The starting design was a nanobody (VHH) modelled against a bacterial ABM domain-containing protein, lying across a helical surface and a neighbouring strand.

Target sequence: MSQPYLQVIAHYHAQPGAQEQVGALLARLAEHTRTEPANLYYEYFQSGSDPCHFVILEKYRDMHGLDEHRQTAHFQAIGIGQIIPLLARREVESHMVTPDS

Starting nanobody: QWQLVESGGGLVQAGGSLRLSCTASGFTFSDYRMGWYRQTAGNEREWVAWITTRGRAFYADSVKGRFTISRDNAKNTVYLQMNSLKPEDTAVYYCAALYFNLDSSRLRFYWGQGTPVTVSS

Predicted structure:
């Protein structure tokens, strides 16, 4: 049986006109995040019907892994310092997944 | 209802120092991440520094080693100590507060009105 993991789904809604900046910053954030030992998966997607809407799919071993991600220099500098001020709103959901055997 | 009031800006010669202060009211200061941004005319606001609710500090590469952010929760105040100032540090400096609940879908991001800093050569 595969180990359980934490699935994170983040929705970033860029302010009008900020979508290109947010996309570029997400590319940089993703590169750094994939180097984290507890990050199992990190990918971001831009909505085809709303270019200001991004979805980020993340997987970590558990909540500890997510907490470590949020304490990293790259999340604090890129995520919080640069992306968050460009968003109109943000929604984040997470839940533990137990893969079927 | 909430307020962020910056002070400490002014004119200083290159190589000099300034300490900016930002006093908050109308929200529970200790629950908010605090930071500093700066903006020159015609340009986007640039992130300078953040300090977490637990006191961990982060800096933009352009100021690392020269600027120090700190907070005093008893005084509802965040500080930016700016040393070895350069003409390119000339900007209006804005205090910012962010409530960032990992399980919440809402952001609370507050901006101050700004304090101008001019660094002369």
């Amino acid at each position: 049986m595969s180990q359980p993991y934490l699935q994170v789904i983040a929705h970033y809604h860029a302010q009008p006109g900020a979508q290109e900046q947010v996309g570029a910053l997400l590319a940089r954030l993703a590169e750094h995040t994939r180097t984290e030992p507890a990050n199992l998966y990190y990918e971001y997607f831009q909505s085809g019907s709303d270019p200001c809407h991004f979805v980020i799919l993340e997987k970590y071993r558990d909540m500890h892994g997510l907490d470590e991600h949020r304490q990293t220099a790259h999340f604090q500098a890129i995520g919080i310092g640069q992306i968050i001020p460009l968003l109109a709103r943000r929604e984040v959901e997470s839940h533990m997944v137990t893969p079927d055997s | 209802q909430w307020q962020l009031v910056e002070s400490g800006g002014g004119l200083v010669q290159a190589g000099g120092s300034l300490r900016l202060s930002c006093t908050a009211s109308g929200f529970t200061f200790s629950d908010y991440r605090m930071g500093w941004y700066r903006q020159t005319a015609g340009n986007e606001r640039e992130w300078v520094a953040w300090i977490t609710t637990r006191g961990r500090a982060f800096y933009a590469d352009s100021v690392k080693g020269r600027f120090t952010i700190s907070r005093d929760n008893a005084k509802n105040t965040v500080y930016l100590q700016m040393n070895s100032l350069k003409p390119e540090d000339t900007a209006v400096y804005y205090c910012a507060a962010l409530y960032f609940n990992l399980d919440s879908s809402r952001l609370r991001f507050y901006w101050g009105q700004g304090t101008p800093v001019t660094v002369s050569s």

Numbering is sequential along each chain and follows no antibody scheme. The nanobody's framework residues Tyr37 and Trp47 covered the helix around target Gly81, and its Glu44 hydrogen-bonded to target Gln21. Arg33 of CDR1 lay against target Ile80, while Trp50, Arg56 and Phe58 of CDR2 met the target between Gln71 and Gly81. CDR3 set leucines and phenylalanines against target Arg70, Ile80, Ile84, Pro85 and Arg90.

Every structure and every effect on binding came from a prediction model, and none was measured. Each step swapped nanobody residues in the incumbent, the best design up to that point, and was compared with it.

## Step 1: position 58

Swapping Phe58 to Thr in CDR2 was predicted to destabilize the complex severely. The phenyl ring had rested on Ala73 and Gln76 of a target helix, and without it the nanobody could not be placed reliably. Threonine was probably too short to cover that patch. The starting design remained the incumbent.

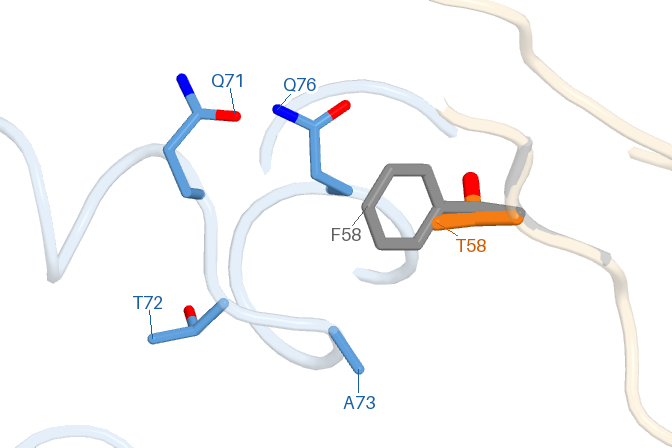
Phe58 to Thr, laid onto the earlier design's pose, with the old side chain in gray, the new one in orange, and target Gln71, Thr72, Ala73 and Gln76 in blue. Only one of the repeated predictions is pictured each time, with dashes for its possible hydrogen bonds; the text counts only contacts that most of the models share.

## Step 2: positions 56 and 107

Together, Arg56 to Thr in CDR2 and Leu107 to Phe in CDR3 were predicted to stabilize the complex, and both were carried forward. Thr56 gave up arginine's hydrogen bond to the backbone of target Gln71 and found no lasting partner. Leu107 had touched only target Ile84, whereas Phe107 also reached Leu87, Arg89 and Arg90. A ring spanning helix and strand plausibly outweighed the lost bond, though neither swap was tried alone.

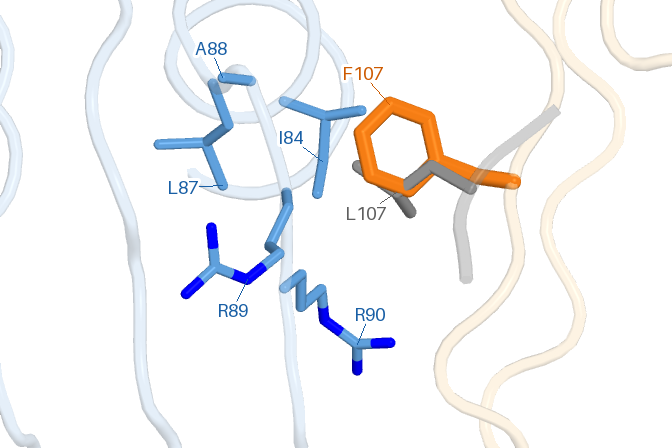
Leu107 to Phe beside target Ile84, Leu87, Ala88, Arg89 and Arg90.

## Step 3: positions 58 and 102

Phe58 to Thr, now paired with Leu102 to Glu in CDR3, was predicted to destabilize the complex greatly, and the pair was dropped. Leu102 had lain against target Arg70 and Phe75, with a hydrogen bond from its backbone to Arg70. The variant had no dependable pose to inspect. Since Thr58 alone had already been very costly, the glutamate's share was unclear.

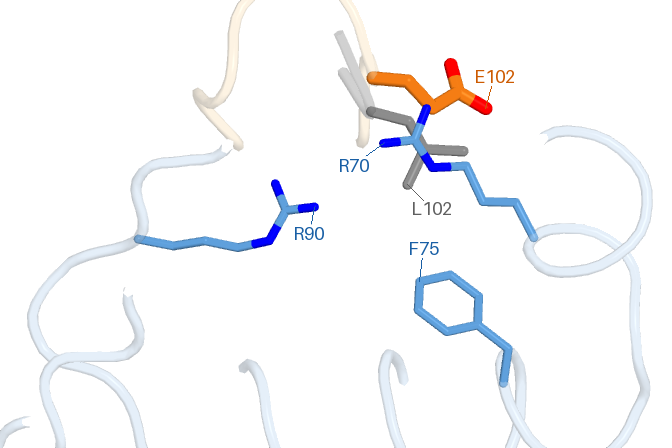
Leu102 to Glu near target Arg70, Phe75 and Arg90.

## Step 4: positions 58 and 107

A large destabilization was predicted for Phe58 to Lys with Phe107 to Asp, so the incumbent stood. One ring had covered target Ala73 and Gln76, the other the patch around target Ile84. With charges in their place, the model settled on no clear arrangement. Burying a charge means stripping away its water, which may have hurt at either site.

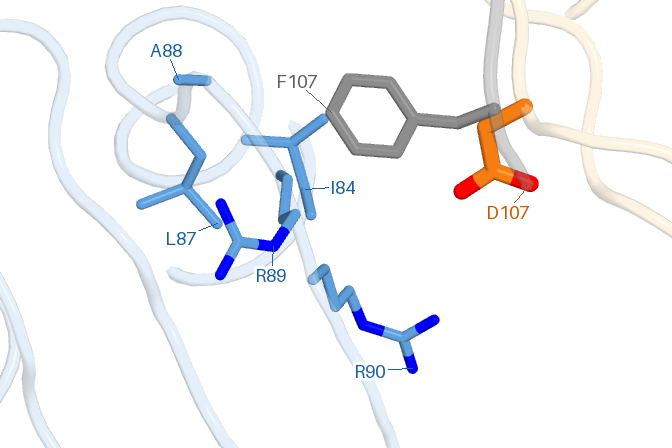
Phe107 to Asp, overlaid on the earlier design's pose, with target Ile84, Leu87, Arg89 and Arg90.

## Step 5: position 109

Phe109 to Asp in CDR3 was predicted to destabilize the complex sharply and was discarded. The ring had sat on target Pro85, and the variant's placement was uncertain. Proline offers a nonpolar ring and no hydrogen-bond donor, so it was probably a poor neighbour for a carboxylate.

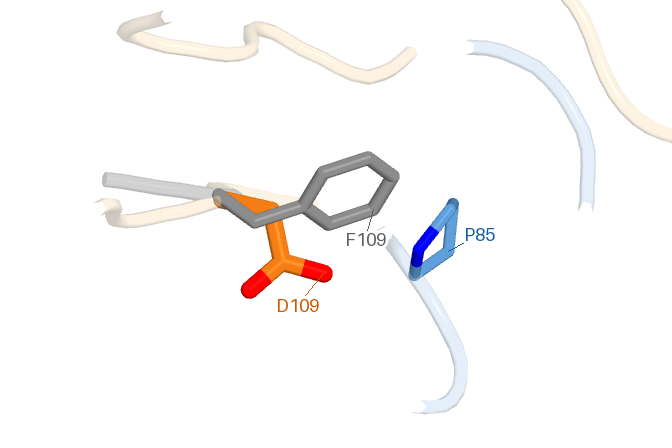
Phe109 to Asp next to target Pro85.

## Step 6: position 52

In CDR2, the swap of Thr52 to Met was predicted to destabilize the complex. Threonine had only grazed target Gln76, while the longer methionine packed against it. The added contact did not explain the loss, and it showed that more touching need not mean a better prediction. Thr52 stayed.

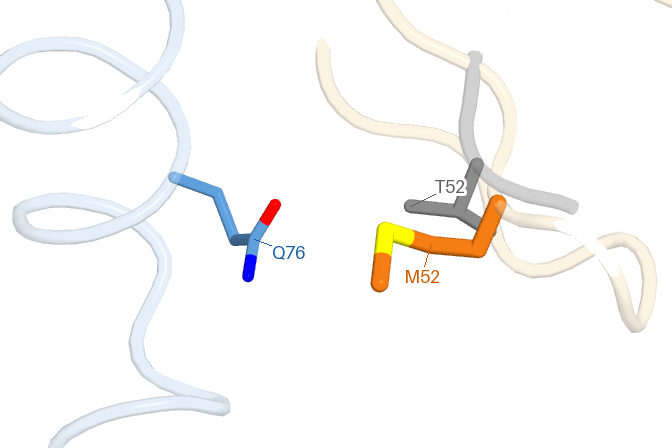
Thr52 to Met beside target Gln76.

## Step 7: position 58

On its own, Phe58 to Lys was predicted to destabilize the complex heavily, leaving the incumbent in place. No trustworthy pose remained once the ring on target Ala73 and Gln76 was gone. A long, charged side chain had now fared as poorly as a short, polar one, suggesting that this patch favored a broad, flat surface.

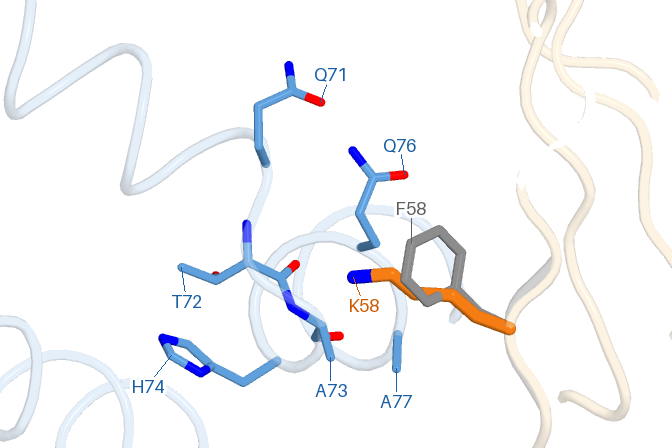
Phe58 to Lys, superimposed on the earlier design's pose, with target Gln71, Ala73, Gln76 and Ala77.

## Step 8: position 105

The prediction for Ser105 to Arg in CDR3 was a less stable complex, and serine was retained. Both side chains lay against Glu91 on the target strand. Despite the opposite charges, arginine formed no salt bridge there, so it may have added bulk and flexibility for no return.

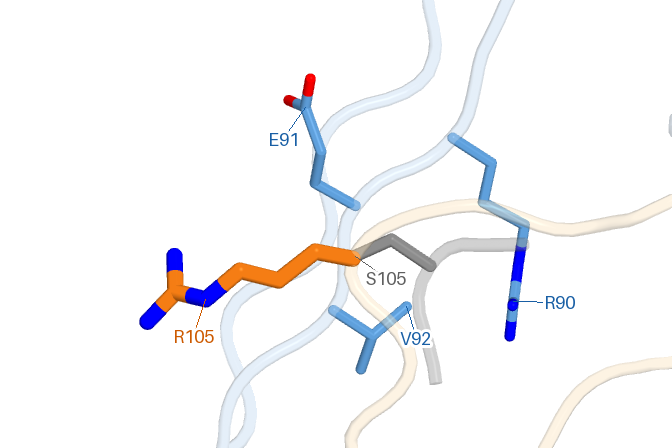
Ser105 to Arg alongside target Arg90, Glu91 and Val92.

## Step 9: position 105

Ser105 to Ala was predicted to destabilize the complex and was set aside. Alanine lost the contact with target Glu91 and merely brushed target Arg90. With both a larger and a nonpolar replacement disfavored, serine's combination of small size and a hydroxyl seemed to suit this spot.

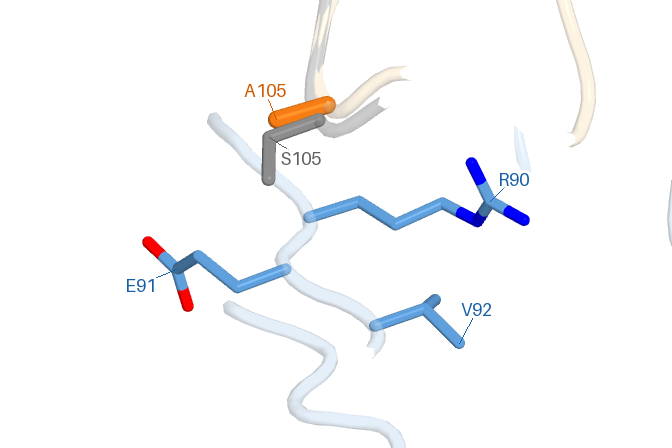
Ser105 to Ala with target Arg90, Glu91 and Val92.

## Step 10: position 104

Changing Ser104 to Gly in CDR3 left the predicted stability essentially unchanged. Serine had scarcely met target Arg90, whereas glycine hydrogen-bonded to it through the backbone. Elsewhere, Phe109 gained contact with target Ile84, but Leu102 lost its packing on target Arg70, as did Ser105 on target Glu91. The gains and losses apparently cancelled, and the incumbent was kept.

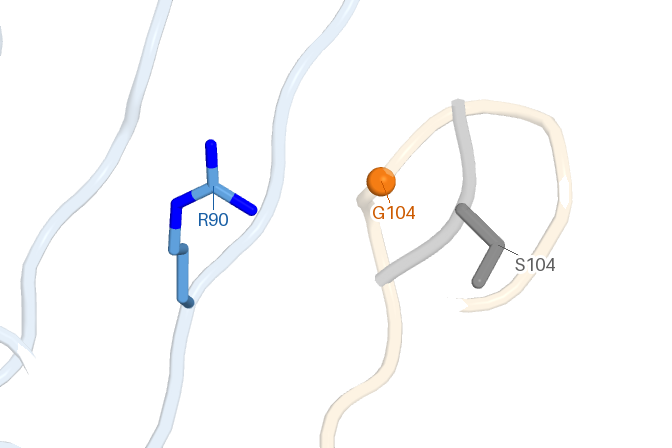
Ser104 to Gly near target Arg90.

## Step 11: position 107

Phe107 to Lys was predicted to destabilize the complex and was not adopted. Lysine still lay on target Ile84 and hydrogen-bonded to the backbone of Ile84 and Leu87, but the ring's packing on target Leu87, Arg89 and Arg90 disappeared. The nanobody's Leu102 and Ser105 gained hydrogen bonds to target Arg90, while its Trp47, Trp50 and Ser105 lost some packing. The new polar bonds seemingly could not replace broad aromatic coverage.

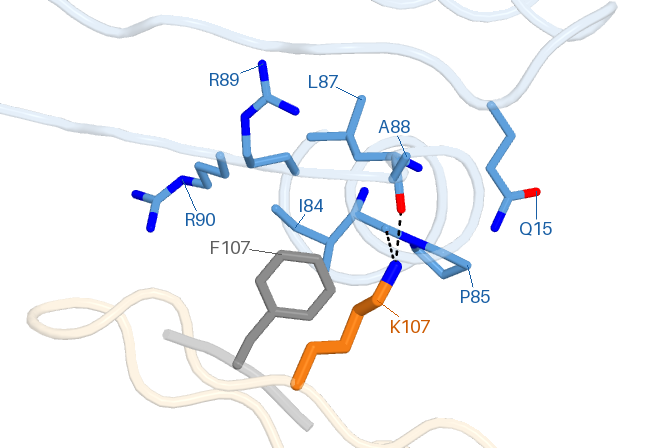
Phe107 to Lys among target Ile84, Pro85, Leu87, Arg89 and Arg90.

## Step 12: position 100

The CDR3 swap of Phe100 to Leu was predicted to stabilize the complex, making this variant the incumbent. Phenylalanine had touched target Ile80, Ile84 and Arg90, and leucine kept only Ile80. Meanwhile, the nanobody's Leu102 gained a backbone hydrogen bond to target Arg90. A smaller hydrophobic side chain may have let the loop settle more comfortably against the strand.

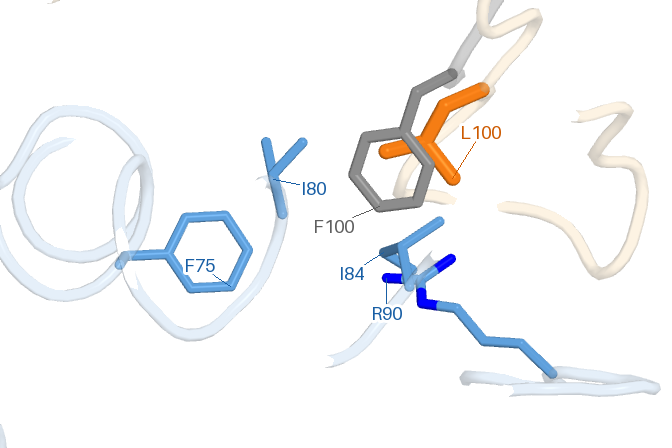
Phe100 to Leu with target Phe75, Ile80, Ile84 and Arg90.

## Step 13: position 104

Ser104 to Asn was predicted neither to stabilize nor to destabilize the complex appreciably. In this incumbent, Ser104 already made a backbone hydrogen bond to target Arg90, and asparagine preserved it. A contact made through the main chain would explain why the side chain mattered so little. Serine stayed.

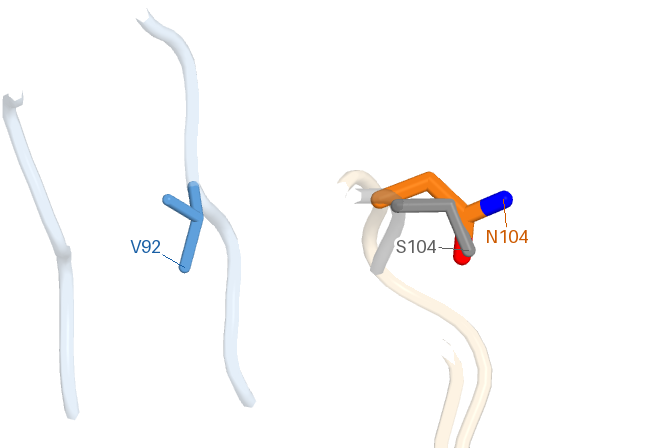
Ser104 to Asn near target Val92.

## Step 14: positions 50 and 109

A more stable complex was predicted for Trp50 to Thr in CDR2 combined with Phe109 to Leu, and both entered the incumbent. Trp50 had covered target Ile80 and Gly81, while threonine hardly reached Gly81. Leu109 held on to target Pro85, although the nanobody's Tyr37 lost its contact there. Packing was gained by Trp47 on target Gln82, Phe58 on target Ala73 and Leu100 on target Ile84. Trimming bulk perhaps let these neighbours seat better, but the effects of the two swaps could not be separated.

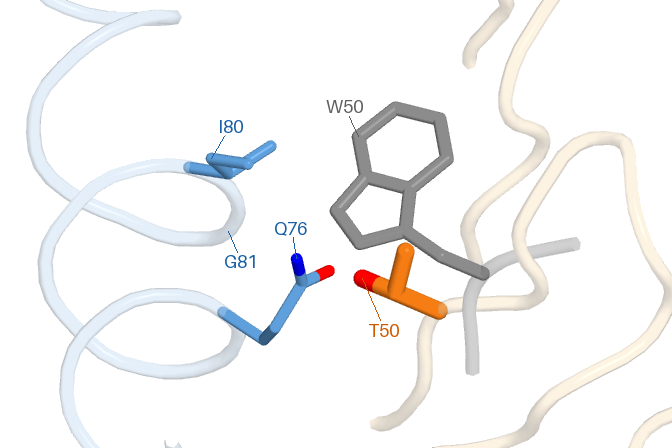
Trp50 to Thr facing target Gln76, Ile80 and Gly81.

## Step 15: positions 58 and 102

Pairing Phe58 to Trp with Leu102 to Asp was predicted to destabilize the complex, so neither was kept. Tryptophan maintained the contacts with target Ala73 and Gln76. Aspartate retained the backbone hydrogen bond and packing with target Arg70, but lost target Phe75 and gained no salt bridge. That missing hydrophobic contact was a plausible cause, although the larger ring could also have contributed.

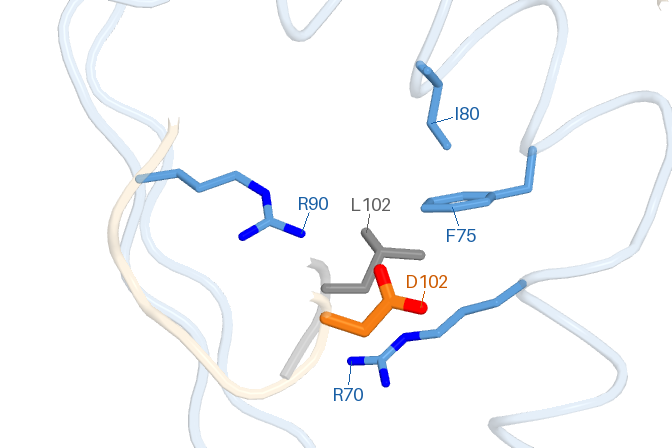
Leu102 to Asp amid target Arg70, Phe75, Ile80 and Arg90.

## Step 16: position 58

With Phe58 to Tyr, the predicted stability stayed about level, and the incumbent held. Tyrosine rested on target Ala73 and Gln76 as phenylalanine had, and its hydroxyl added no hydrogen bond to the target. Set against threonine and lysine, this pointed to the aromatic ring as the useful feature.

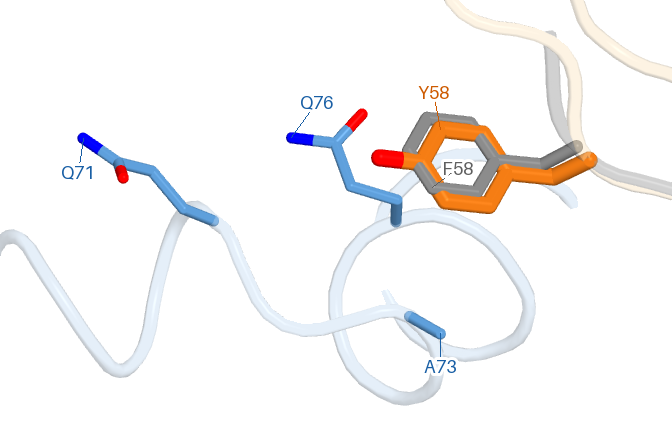
Phe58 to Tyr beside target Gln71, Ala73 and Gln76.

## Step 17: position 109

Leu109 to Ile was predicted to be roughly neutral for the complex. Both isomers leaned on target Pro85, which suggested that nonpolar character counted for more here than the position of the branch. Leucine was retained.

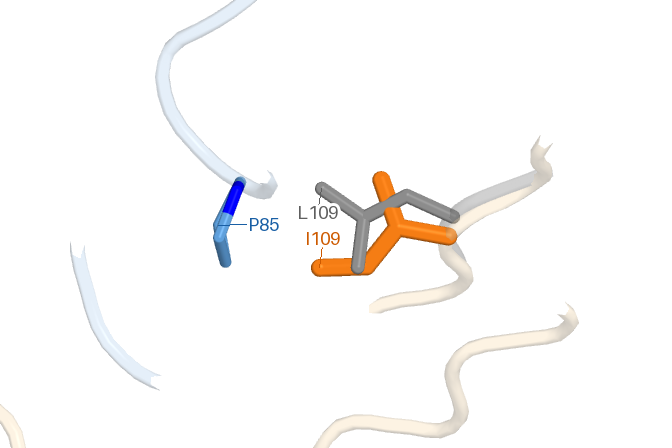
Leu109 to Ile next to target Pro85.

## Step 18: positions 102 and 107

Leu102 to Ile and Phe107 to His were jointly predicted to destabilize the complex, and the incumbent was unchanged. Isoleucine still touched target Arg70 and Phe75, but its backbone hydrogen bond went to target Arg90 in place of Arg70. Histidine kept target Ile84 while losing Leu87, Arg89 and Arg90. Reduced coverage by the smaller, more polar ring would fit the earlier lysine result, though neither swap was isolated.

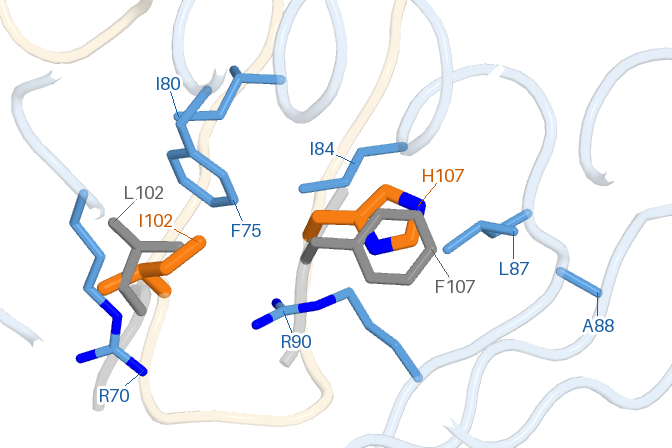
Leu102 to Ile and Phe107 to His with target Arg70, Phe75, Ile84, Leu87 and Arg90.

## The resulting design

The best of the series was the variant from step 14: QWQLVESGGGLVQAGGSLRLSCTASGFTFSDYRMGWYRQTAGNEREWVATITTRGTAFYADSVKGRFTISRDNAKNTVYLQMNSLKPEDTAVYYCAALYLNLDSSRFRLYWGQGTPVTVSS

It carried Trp50 to Thr, Arg56 to Thr, Phe100 to Leu, Leu107 to Phe and Phe109 to Leu. Its complex was predicted to be far more stable than the starting one, with a confidently modelled interface. That interface also included a hydrogen bond from Arg33 to target Gln76 and a salt bridge from Asp103 to target Arg70.

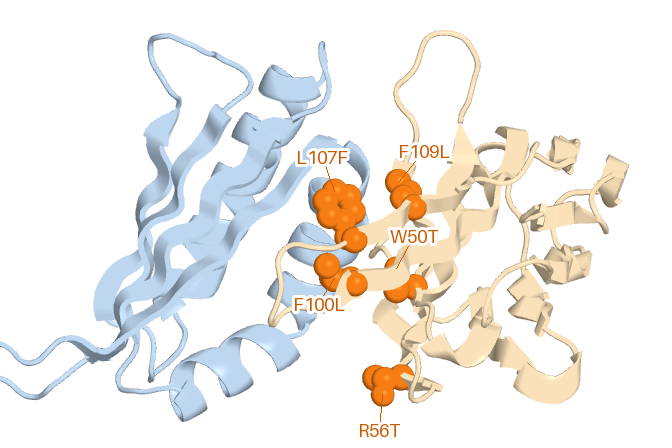
The whole final complex, with the target in pale blue, the nanobody in pale orange and the side chains that differ from the start as orange spheres.

## What the predictions favored

The predictions favored well-fitted hydrophobic coverage of the target's helical face and adjoining strand. On the nanobody, that meant Phe or Tyr at 58 over target Ala73 and Gln76, Phe at 107 reaching from target Ile84 to Arg90, and a nonpolar residue such as Leu or Ile at 109 on target Pro85. Leucine was preferred to phenylalanine at 100. Leu102 against target Arg70 and Phe75 and a small residue at 50 also featured in the best design, though those positions were only varied in paired swaps. Framework Tyr37, Glu44 and Trp47 contributed contacts but were never varied.

Elsewhere on the nanobody, the model preferred the small hydroxyl-bearing Thr52 and Ser105, while position 104 accepted Ser, Gly or Asn. The predictions argued against extra bulk at 52 or 105, against trading ring coverage for hydrogen bonds at 107, and most strongly against losing the ring at 58 or putting aspartate at 109.